How a nanobody meets a helical face of a hemerythrin-like protein

A glutamate in one helix of the target gives this site its character: it is a negative charge set among alanine, methionine and leucine, and the binder must satisfy it without giving up the greasy contacts around it. The target is a hemerythrin-like domain-containing protein from Pseudomonadota, and the binder is a nanobody, a single antibody domain that binds through three loops, CDR1 to CDR3. Every structure and every outcome described here was computed, not measured in a laboratory. Residues are numbered sequentially along each chain shown.

Target sequence: MTTTQASTSARSSKTKAGSKAGRRNARAAAKPADAIKLLKDDHRQVKAWFKEYESLEEDAKKQAMAEQICLALTVHTQIEEEVFYPAIRKAIDDDDMLDEAEVEHASAKQLIAEIRAMKAGERLFDAKVTVLGEYIAHHVEEEETEMFPEAREAKVDLKALGAQMAERKAELMARARPN
Starting binder sequence: QVQLVESGGGLVQAGGSLRLSCAVSGRTSSVFNAGWFRQAPGKEREFVATIYWYGTSALYADSVKGRFTISRDTAKNMVFLQMNSLKIEDTALYYCAVSNKLDILGFENEKNIDYWGQGTQVTVSS

Predicted starting complex, target first:
Amino acid sequence: MTTTQASTSARSSKTKAGSKAGRRNARAAAKPADAIKLLKDDHRQVKAWFKEYESLEEDAKKQAMAEQICLALTVHTQIEEEVFYPAIRKAIDDDDMLDEAEVEHASAKQLIAEIRAMKAGERLFDAKVTVLGEYIAHHVEEEETEMFPEAREAKVDLKALGAQMAERKAELMARARPN
Amino acid sequence: QVQLVESGGGLVQAGGSLRLSCAVSGRTSSVFNAGWFRQAPGKEREFVATIYWYGTSALYADSVKGRFTISRDTAKNMVFLQMNSLKIEDTALYYCAVSNKLDILGFENEKNIDYWGQGTQVTVSS
């Protein structure tokens, strides 16, 4: 679903104190219990960052926010493709849903690459971040309303999978360091 | 588990320059943001600058924009603060800080800082 009517040019850019505190506190308090909890926590965090982006006016802050969103999404999609999706594909009879998710990942990755090659303040930078947010919102909705319920009903050890994914996430974050 | 050691402070005349260094050691794989705060006598500690450890984004307090530059050398696990055009108001104890949280905008709030250095004194004279 495209939600362009609520996000742009509105007068809502001055609510930083409340949203920063709430967002950071929620993130710091969460402990992943299983694979789906880990993924939903990532979804919630990224959704909050896309929302906060709408109120940023300074190019330096836009650049920093976009960089952290793109890193988080890159690691998130890689964990899904390497660990979560293969396990779920073995457990549920819905290859079409998982194939669609991987295509959506490819579309998001293309936008991420374009954003990473740009600087905040360039003509299309904000628009690409907005469209990326719309792609991610659609993808997350499909996962949370369709894929995750099927995964919970399947015989998947979500706690073991979550531990594997958490370990892989830590490895990928460490690899993000420059050479 | 992360240790921070600052160096490079000292006495400098107004208009001069100084470069602070911070060596980051220990479990550095958990560091996402690094930066600097400062505390003048009788005042609260205030944010100066931060840099994303794995990228190029940096944010600055309005009072230092255009005069200070933060950088890092991830191969040596070092963070630097180049301070140019120093003013008497820049006199303070400067602290290196790191956060294990990915949120770079949240770095300005010192409650989100996970590790602090001991501080290095910068004194700007007229």

The glutamate is target Glu67. In the starting model, binder Tyr52 lay against it and Ser57 hydrogen-bonded to it through both backbone and side chain, all from CDR2. Nearby, CDR2 Tyr54 met target Arg177, and CDR1 Phe32 touched target Met173. From CDR3, Leu102 contacted target Trp49, Gln68 and Leu71, while Leu105 sat among target Leu56, Lys61 and Met65. Framework Lys65 formed a salt bridge with target Glu58.

1. The first variant carried S57R, in CDR2. Its predicted affinity was far lower than that of the starting design, which was kept. Ser57 had touched target Ala64 and held Glu67 by its two kinds of hydrogen bond. The model could not place Arg57 reliably, so its new contacts are unknown; the likely problem was bulk where a small side chain had fitted.

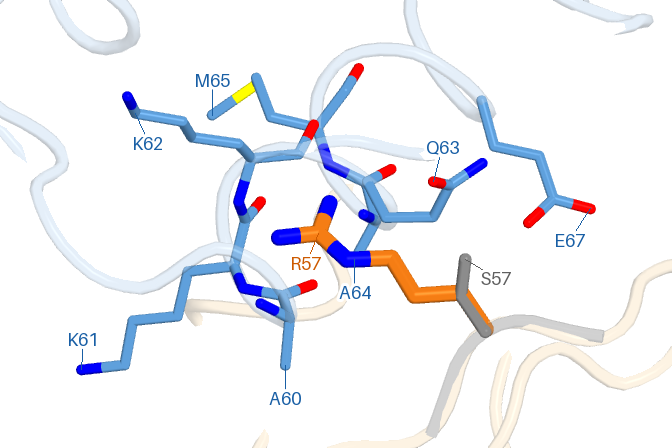
S57R, laid onto the earlier design's pose, with the old side chain gray, the new one orange and target residues including Ala64 and Glu67 blue. Dashes in these pictures mark polar contacts in a single prediction; the discussion ignores those that don't recur across predictions.

2. Next came L105R, in CDR3. This variant scored far below the best design so far, still the starting one, by the model's prediction. Leu105 had rested against target Leu56, Lys61 and Met65. Arg105 had no reliable modelled position, but a positive charge probably suited this largely nonpolar spot, with a lysine beside it, poorly.

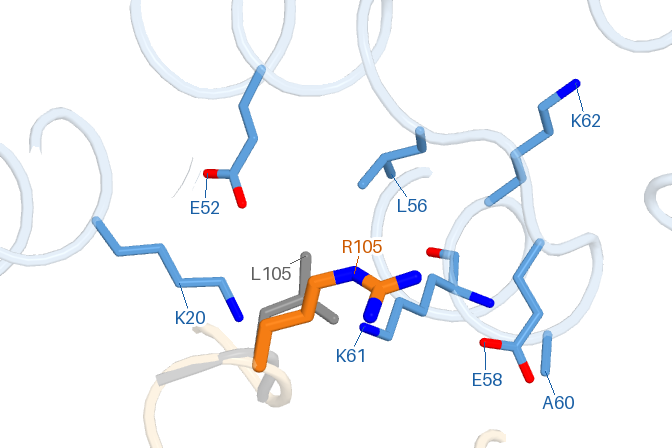
L105R, laid onto the earlier design's pose, near target Leu56, Lys61 and other neighbors.

3. The mutation N100V changed another CDR3 residue. Predicted affinity was higher, and Val100 was carried forward. Neither Asn100 nor Val100 made a steady contact with the target, although the modelled pose shifted. The contacts do not explain the gain.

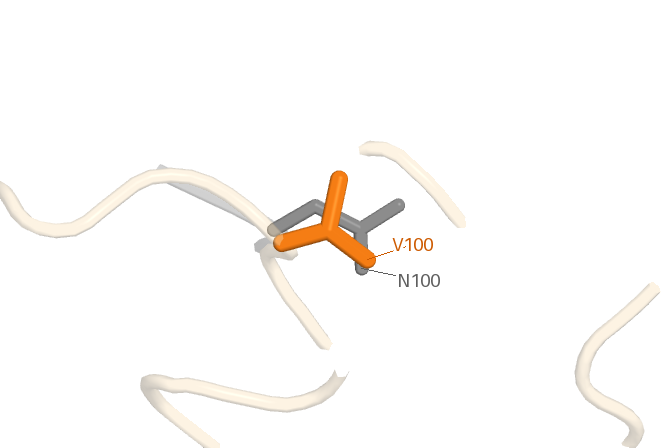
N100V in CDR3, with no target residue close enough to be drawn.

4. L102I then swapped one CDR3 side chain for another of the same size but different branching. The variant was inferior by the predicted score, and Leu102 stayed. In the best design so far, Leu102 touched target Trp49, Gln68, Leu71 and Met173; Ile102 kept only Trp49. The pose also moved, bringing binder Asp103 near target Glu52, a pairing of like charges. The branched shape presumably filled this pocket less well.

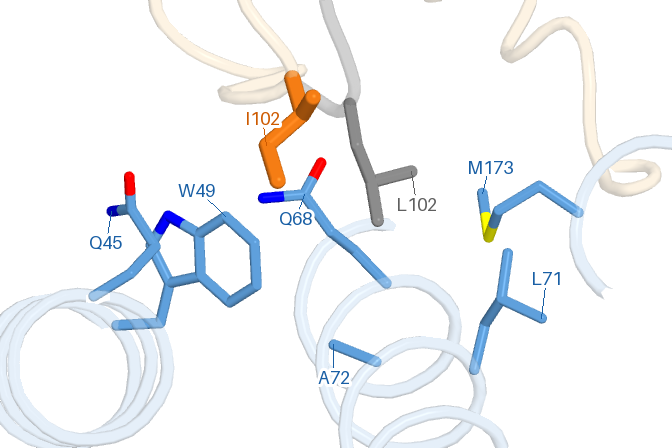
L102I beside target Trp49, Gln68, Leu71 and Met173.

5. In CDR2, Y52L replaced an aromatic residue with a smaller aliphatic one. The predicted score rose above that of the best design so far, and Leu52 was carried forward. Tyr52 had lain against target Glu67 and Gln68 and hydrogen-bonded to Gln68, whereas Leu52 touched only Glu67 in a shifted pose. Since contacts were lost, the list does not account for the improvement.

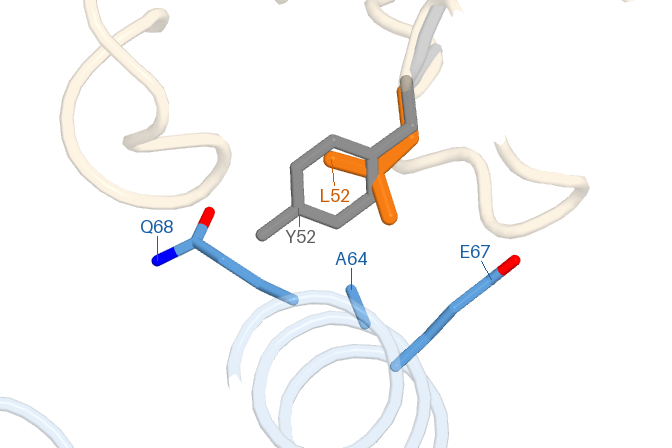
Y52L near target Ala64, Glu67 and Gln68, with the old binder laid onto the new pose.

6. Two mutations were combined: F32L in CDR1 and G55H in CDR2. Together they gave a far lower predicted affinity, and neither was kept. Leu32 still touched target Met173, as Phe32 had. His55 gained a hydrogen bond to target Glu67, where Gly55 had only grazed Glu67 and Pro178. The pose shifted, and binder Asp62 came close to target Glu58, a like charge. That may have cost something, but the pair cannot be separated here.

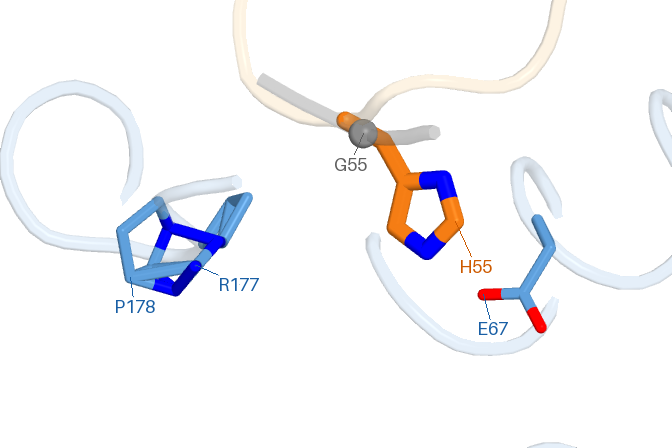
G55H, from the variant that also carried F32L, near target Glu67, Arg177 and Pro178.

7. K101T removed a positive charge from CDR3. By prediction, the variant was level with the best design so far, which remained in place. Lys101 had no steady target contact, and Thr101 merely brushed target Arg27. With so little at stake at the interface, a neutral result is unsurprising.

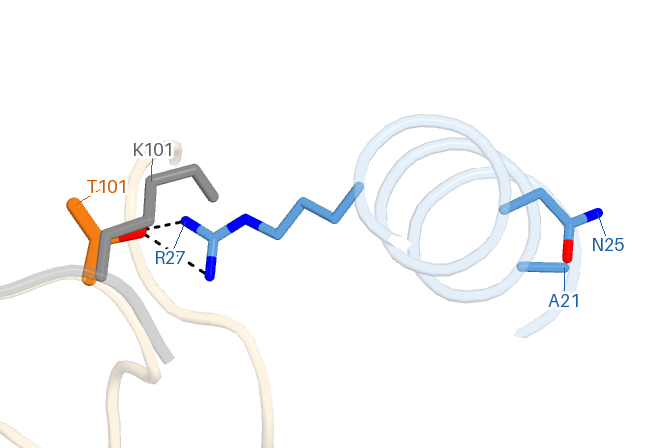
K101T, with target Ala21, Asn25 and Arg27 nearby.

8. E110L, also in CDR3, exchanged a negative charge for a greasy side chain. Predicted affinity was essentially unchanged, and Glu110 was retained. Neither residue touched the target steadily, which fits the flat result even though the pose moved.

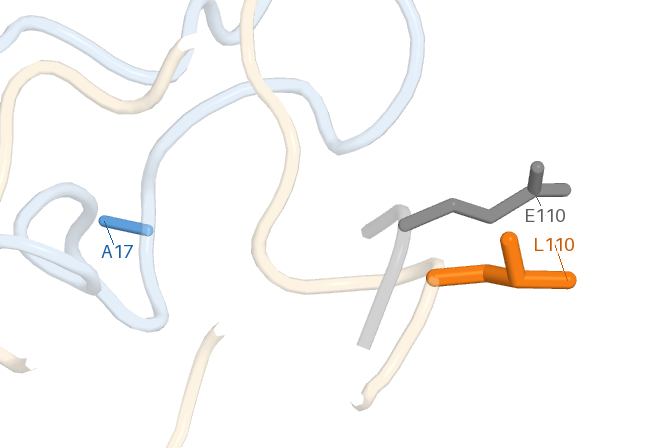
E110L, with target Ala17 the only target residue drawn.

9. Another pair followed: F32Q in CDR1 and L52F in CDR2. This variant was superior by the predicted score, and both mutations were carried forward. Gln32 kept the contact with target Met173. Phe52 reached target Ala64, Glu67 and Gln68, where Leu52 had met only Glu67. Elsewhere, the Tyr54 side chain hydrogen-bonded to the backbone of target Ala174, and Leu102 regained Met173. The broader aromatic surface of Phe52 may have helped, but the two changes were not tested apart.

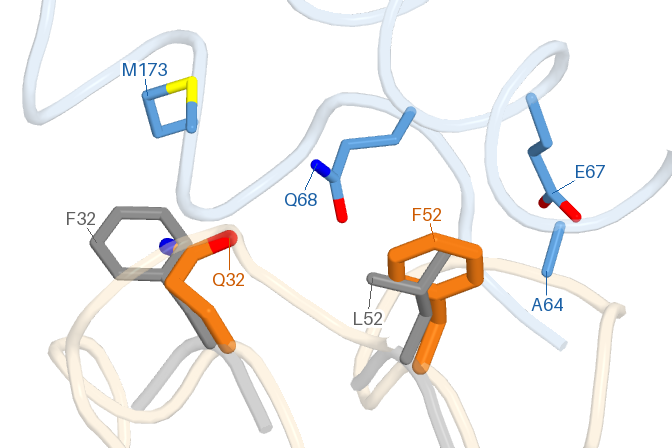
F32Q and L52F near target Ala64, Glu67, Gln68 and Met173.

10. T56I, in CDR2, traded a polar side chain for a nonpolar one. The predicted score was about equal to that of the best design so far, and Thr56 stayed. Thr56 had bonded to target Glu67 through both backbone and side chain; Ile56 kept the backbone hydrogen bond. That surviving bond may be why so little changed.

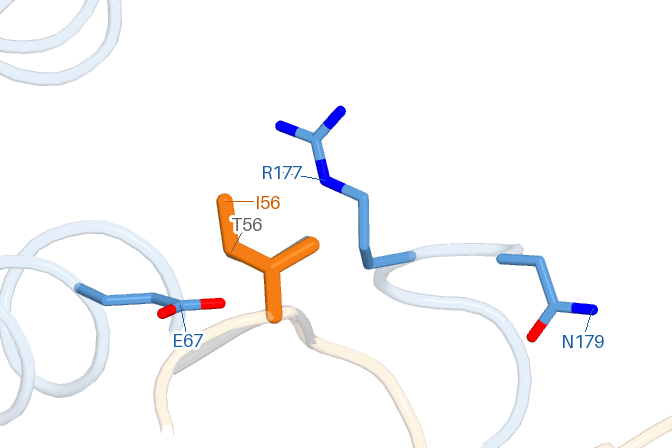
T56I near target Glu67, Arg177 and Asn179.

11. S57Y put a large aromatic residue at the neighboring position. Its predicted affinity was far lower, and Ser57 was retained. Tyr57 gained contact and a hydrogen bond with target Gln63 and still touched Glu67, but both of Ser57's hydrogen bonds to Glu67 disappeared, as did its contact with Ala64. Thr56 lost its backbone bond to Glu67 too, while Leu102 gained one to Gln68. Size is again the probable fault, as it could have been with arginine.

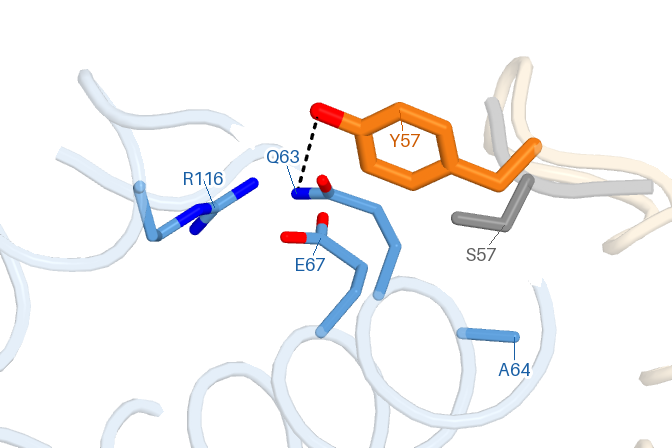
S57Y near target Gln63, Ala64, Glu67 and Arg116.

12. The next variant joined L59F in CDR2 with L105E in CDR3. It scored far below the best design so far in the prediction, and both leucines stayed. Leu59 had touched target Ala60, Lys61 and Ala64; Leu105 had met Leu56, Lys61 and Met65. Neither replacement could be placed reliably. A charge among nonpolar neighbors is a plausible burden at 105, yet the share owed to Phe59 is unknown.

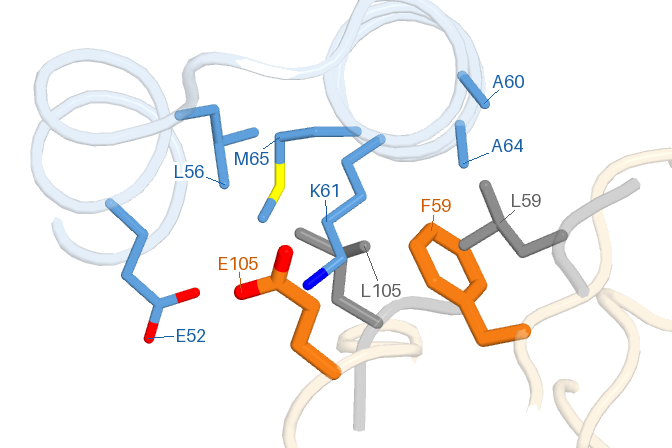
L59F and L105E near target Leu56, Ala60, Lys61, Ala64 and Met65.

13. L102V shortened the CDR3 leucine. Predicted affinity fell far below that of the best design so far, and Leu102 was kept. Val102 lost every steady contact that Leu102 had made with Trp49, Gln68, Leu71 and Met173. As the pose shifted, Phe52 and Tyr54 moved onto target Leu71, giving up Ala64 and Ala174 respectively, and Asp103 hydrogen-bonded to Trp49. Valine was probably too short to hold the pocket.

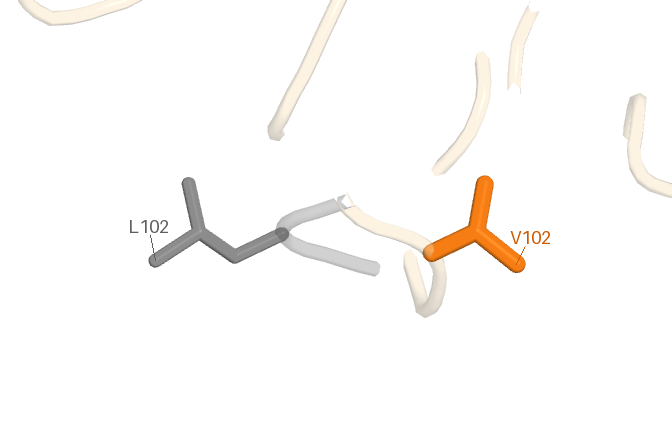
L102V, with the old binder laid onto the new pose and no target residue close enough to be drawn.

14. Y54W in CDR2 was paired with K101T in CDR3. The variant was predicted to bind about as well as the best design so far, which was left unchanged. Trp54 kept the side-chain hydrogen bond to the backbone of target Ala174 and exchanged contact with Met173 for Ala176. Thr101 made no steady contact, and Leu102 lost Trp49. Another large aromatic residue seemingly preserved much of tyrosine's role.

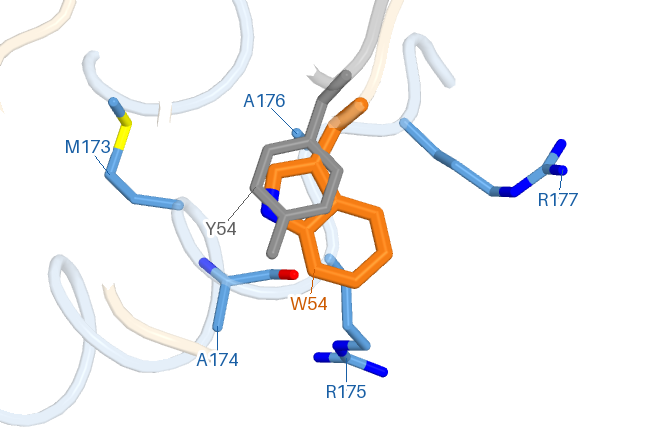
Y54W, from the variant that also carried K101T, near target Met173, Ala174 and Ala176.

15. Y54G and L102G stripped two side chains at once, one in CDR2 and one in CDR3. The predicted score was far lower, and neither glycine was kept. Gly54 only skimmed target Leu71, Ala176, Arg177 and Pro178, and Gly102 retained just a backbone hydrogen bond to Gln68. New contacts from Phe52, Arg72 and Asp103 did not rescue the score. Lost side-chain surface is the likely reason, though the two losses cannot be weighed separately.

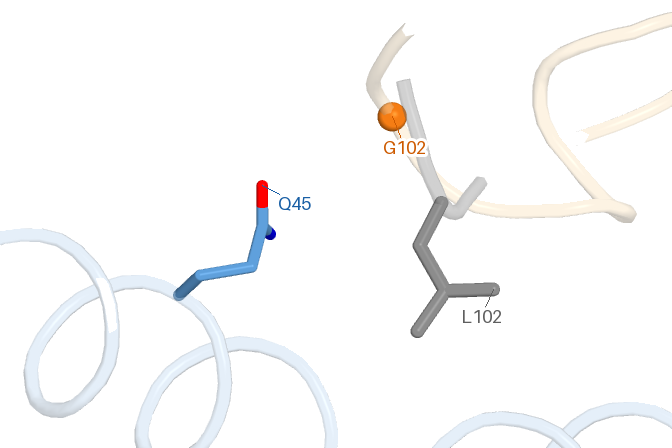
L102G, from the variant that also carried Y54G, with target Gln45 drawn and the old binder laid onto the new pose.

16. I104A trimmed a CDR3 side chain. This variant had a lower predicted affinity, and Ile104 stayed. Ala104 kept the backbone hydrogen bond to target Gln68 but lost the contact with Ala64, and nearby Leu105 let go of Met65. The smaller side chain probably left too little nonpolar contact.

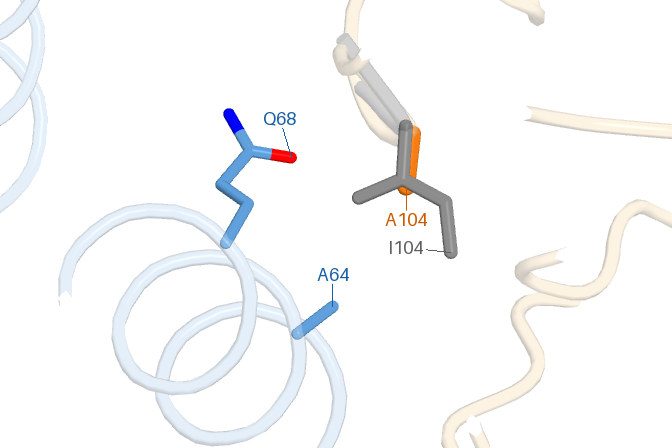
I104A near target Ala64 and Gln68.

17. G55H was tried by itself, on the best design so far. It ranked below that design by predicted score, and Gly55 was retained. His55 gained contacts with target Glu67, Leu71 and Arg177, where Gly55 had only grazed Glu67, but Leu102 lost Trp49. The added bulk may have disturbed contacts that mattered more.

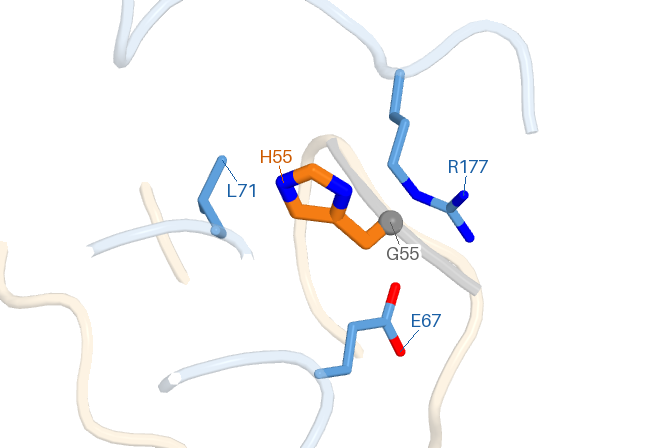
G55H near target Glu67, Leu71 and Arg177.

The overall best was therefore the variant from the ninth trial, which carries F32Q, Y52F and N100V relative to the start. Its predicted affinity was far higher than the starting design's, and its modelled interface was confident.

Final binder sequence: QVQLVESGGGLVQAGGSLRLSCAVSGRTSSVQNAGWFRQAPGKEREFVATIFWYGTSALYADSVKGRFTISRDTAKNMVFLQMNSLKIEDTALYYCAVSVKLDILGFENEKNIDYWGQGTQVTVSS

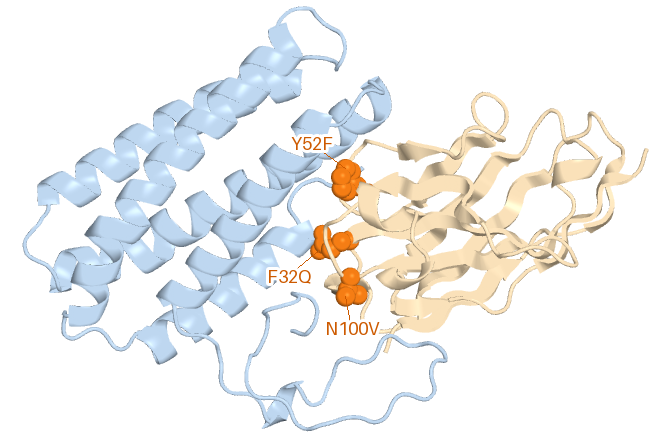
The whole final complex, with the target pale blue, the binder pale orange and the side chains that differ from the start shown as orange spheres.

What this target wants, according to the predictions, is a nonpolar surface with a few well-placed hydrogen bonds. CDR3 carries much of it. Position 102 favors leucine: isoleucine and valine both fell short, and glycine did so alongside a second change. Position 104 favors isoleucine over alanine, and position 105 favors leucine, with arginine a poor choice and glutamate suspect because it was tested with L59F.

In CDR2, position 57 favors a small serine that can hold Glu67; arginine and tyrosine were both strongly disfavored. Glycine is preferred to histidine at 55. Position 52 appears to suit a nonpolar side chain, with phenylalanine ahead of leucine only in company with F32Q, so glutamine's own value at 32 also remains open. A large aromatic residue seems suitable at 54, while position 56 tolerates isoleucine. Valine is favored at 100 for reasons the contacts do not show, and positions 101 and 110 appear to matter little. Above all, the predictions advise against bulk at 55 and 57, charge at 105 and any trimming of Leu102.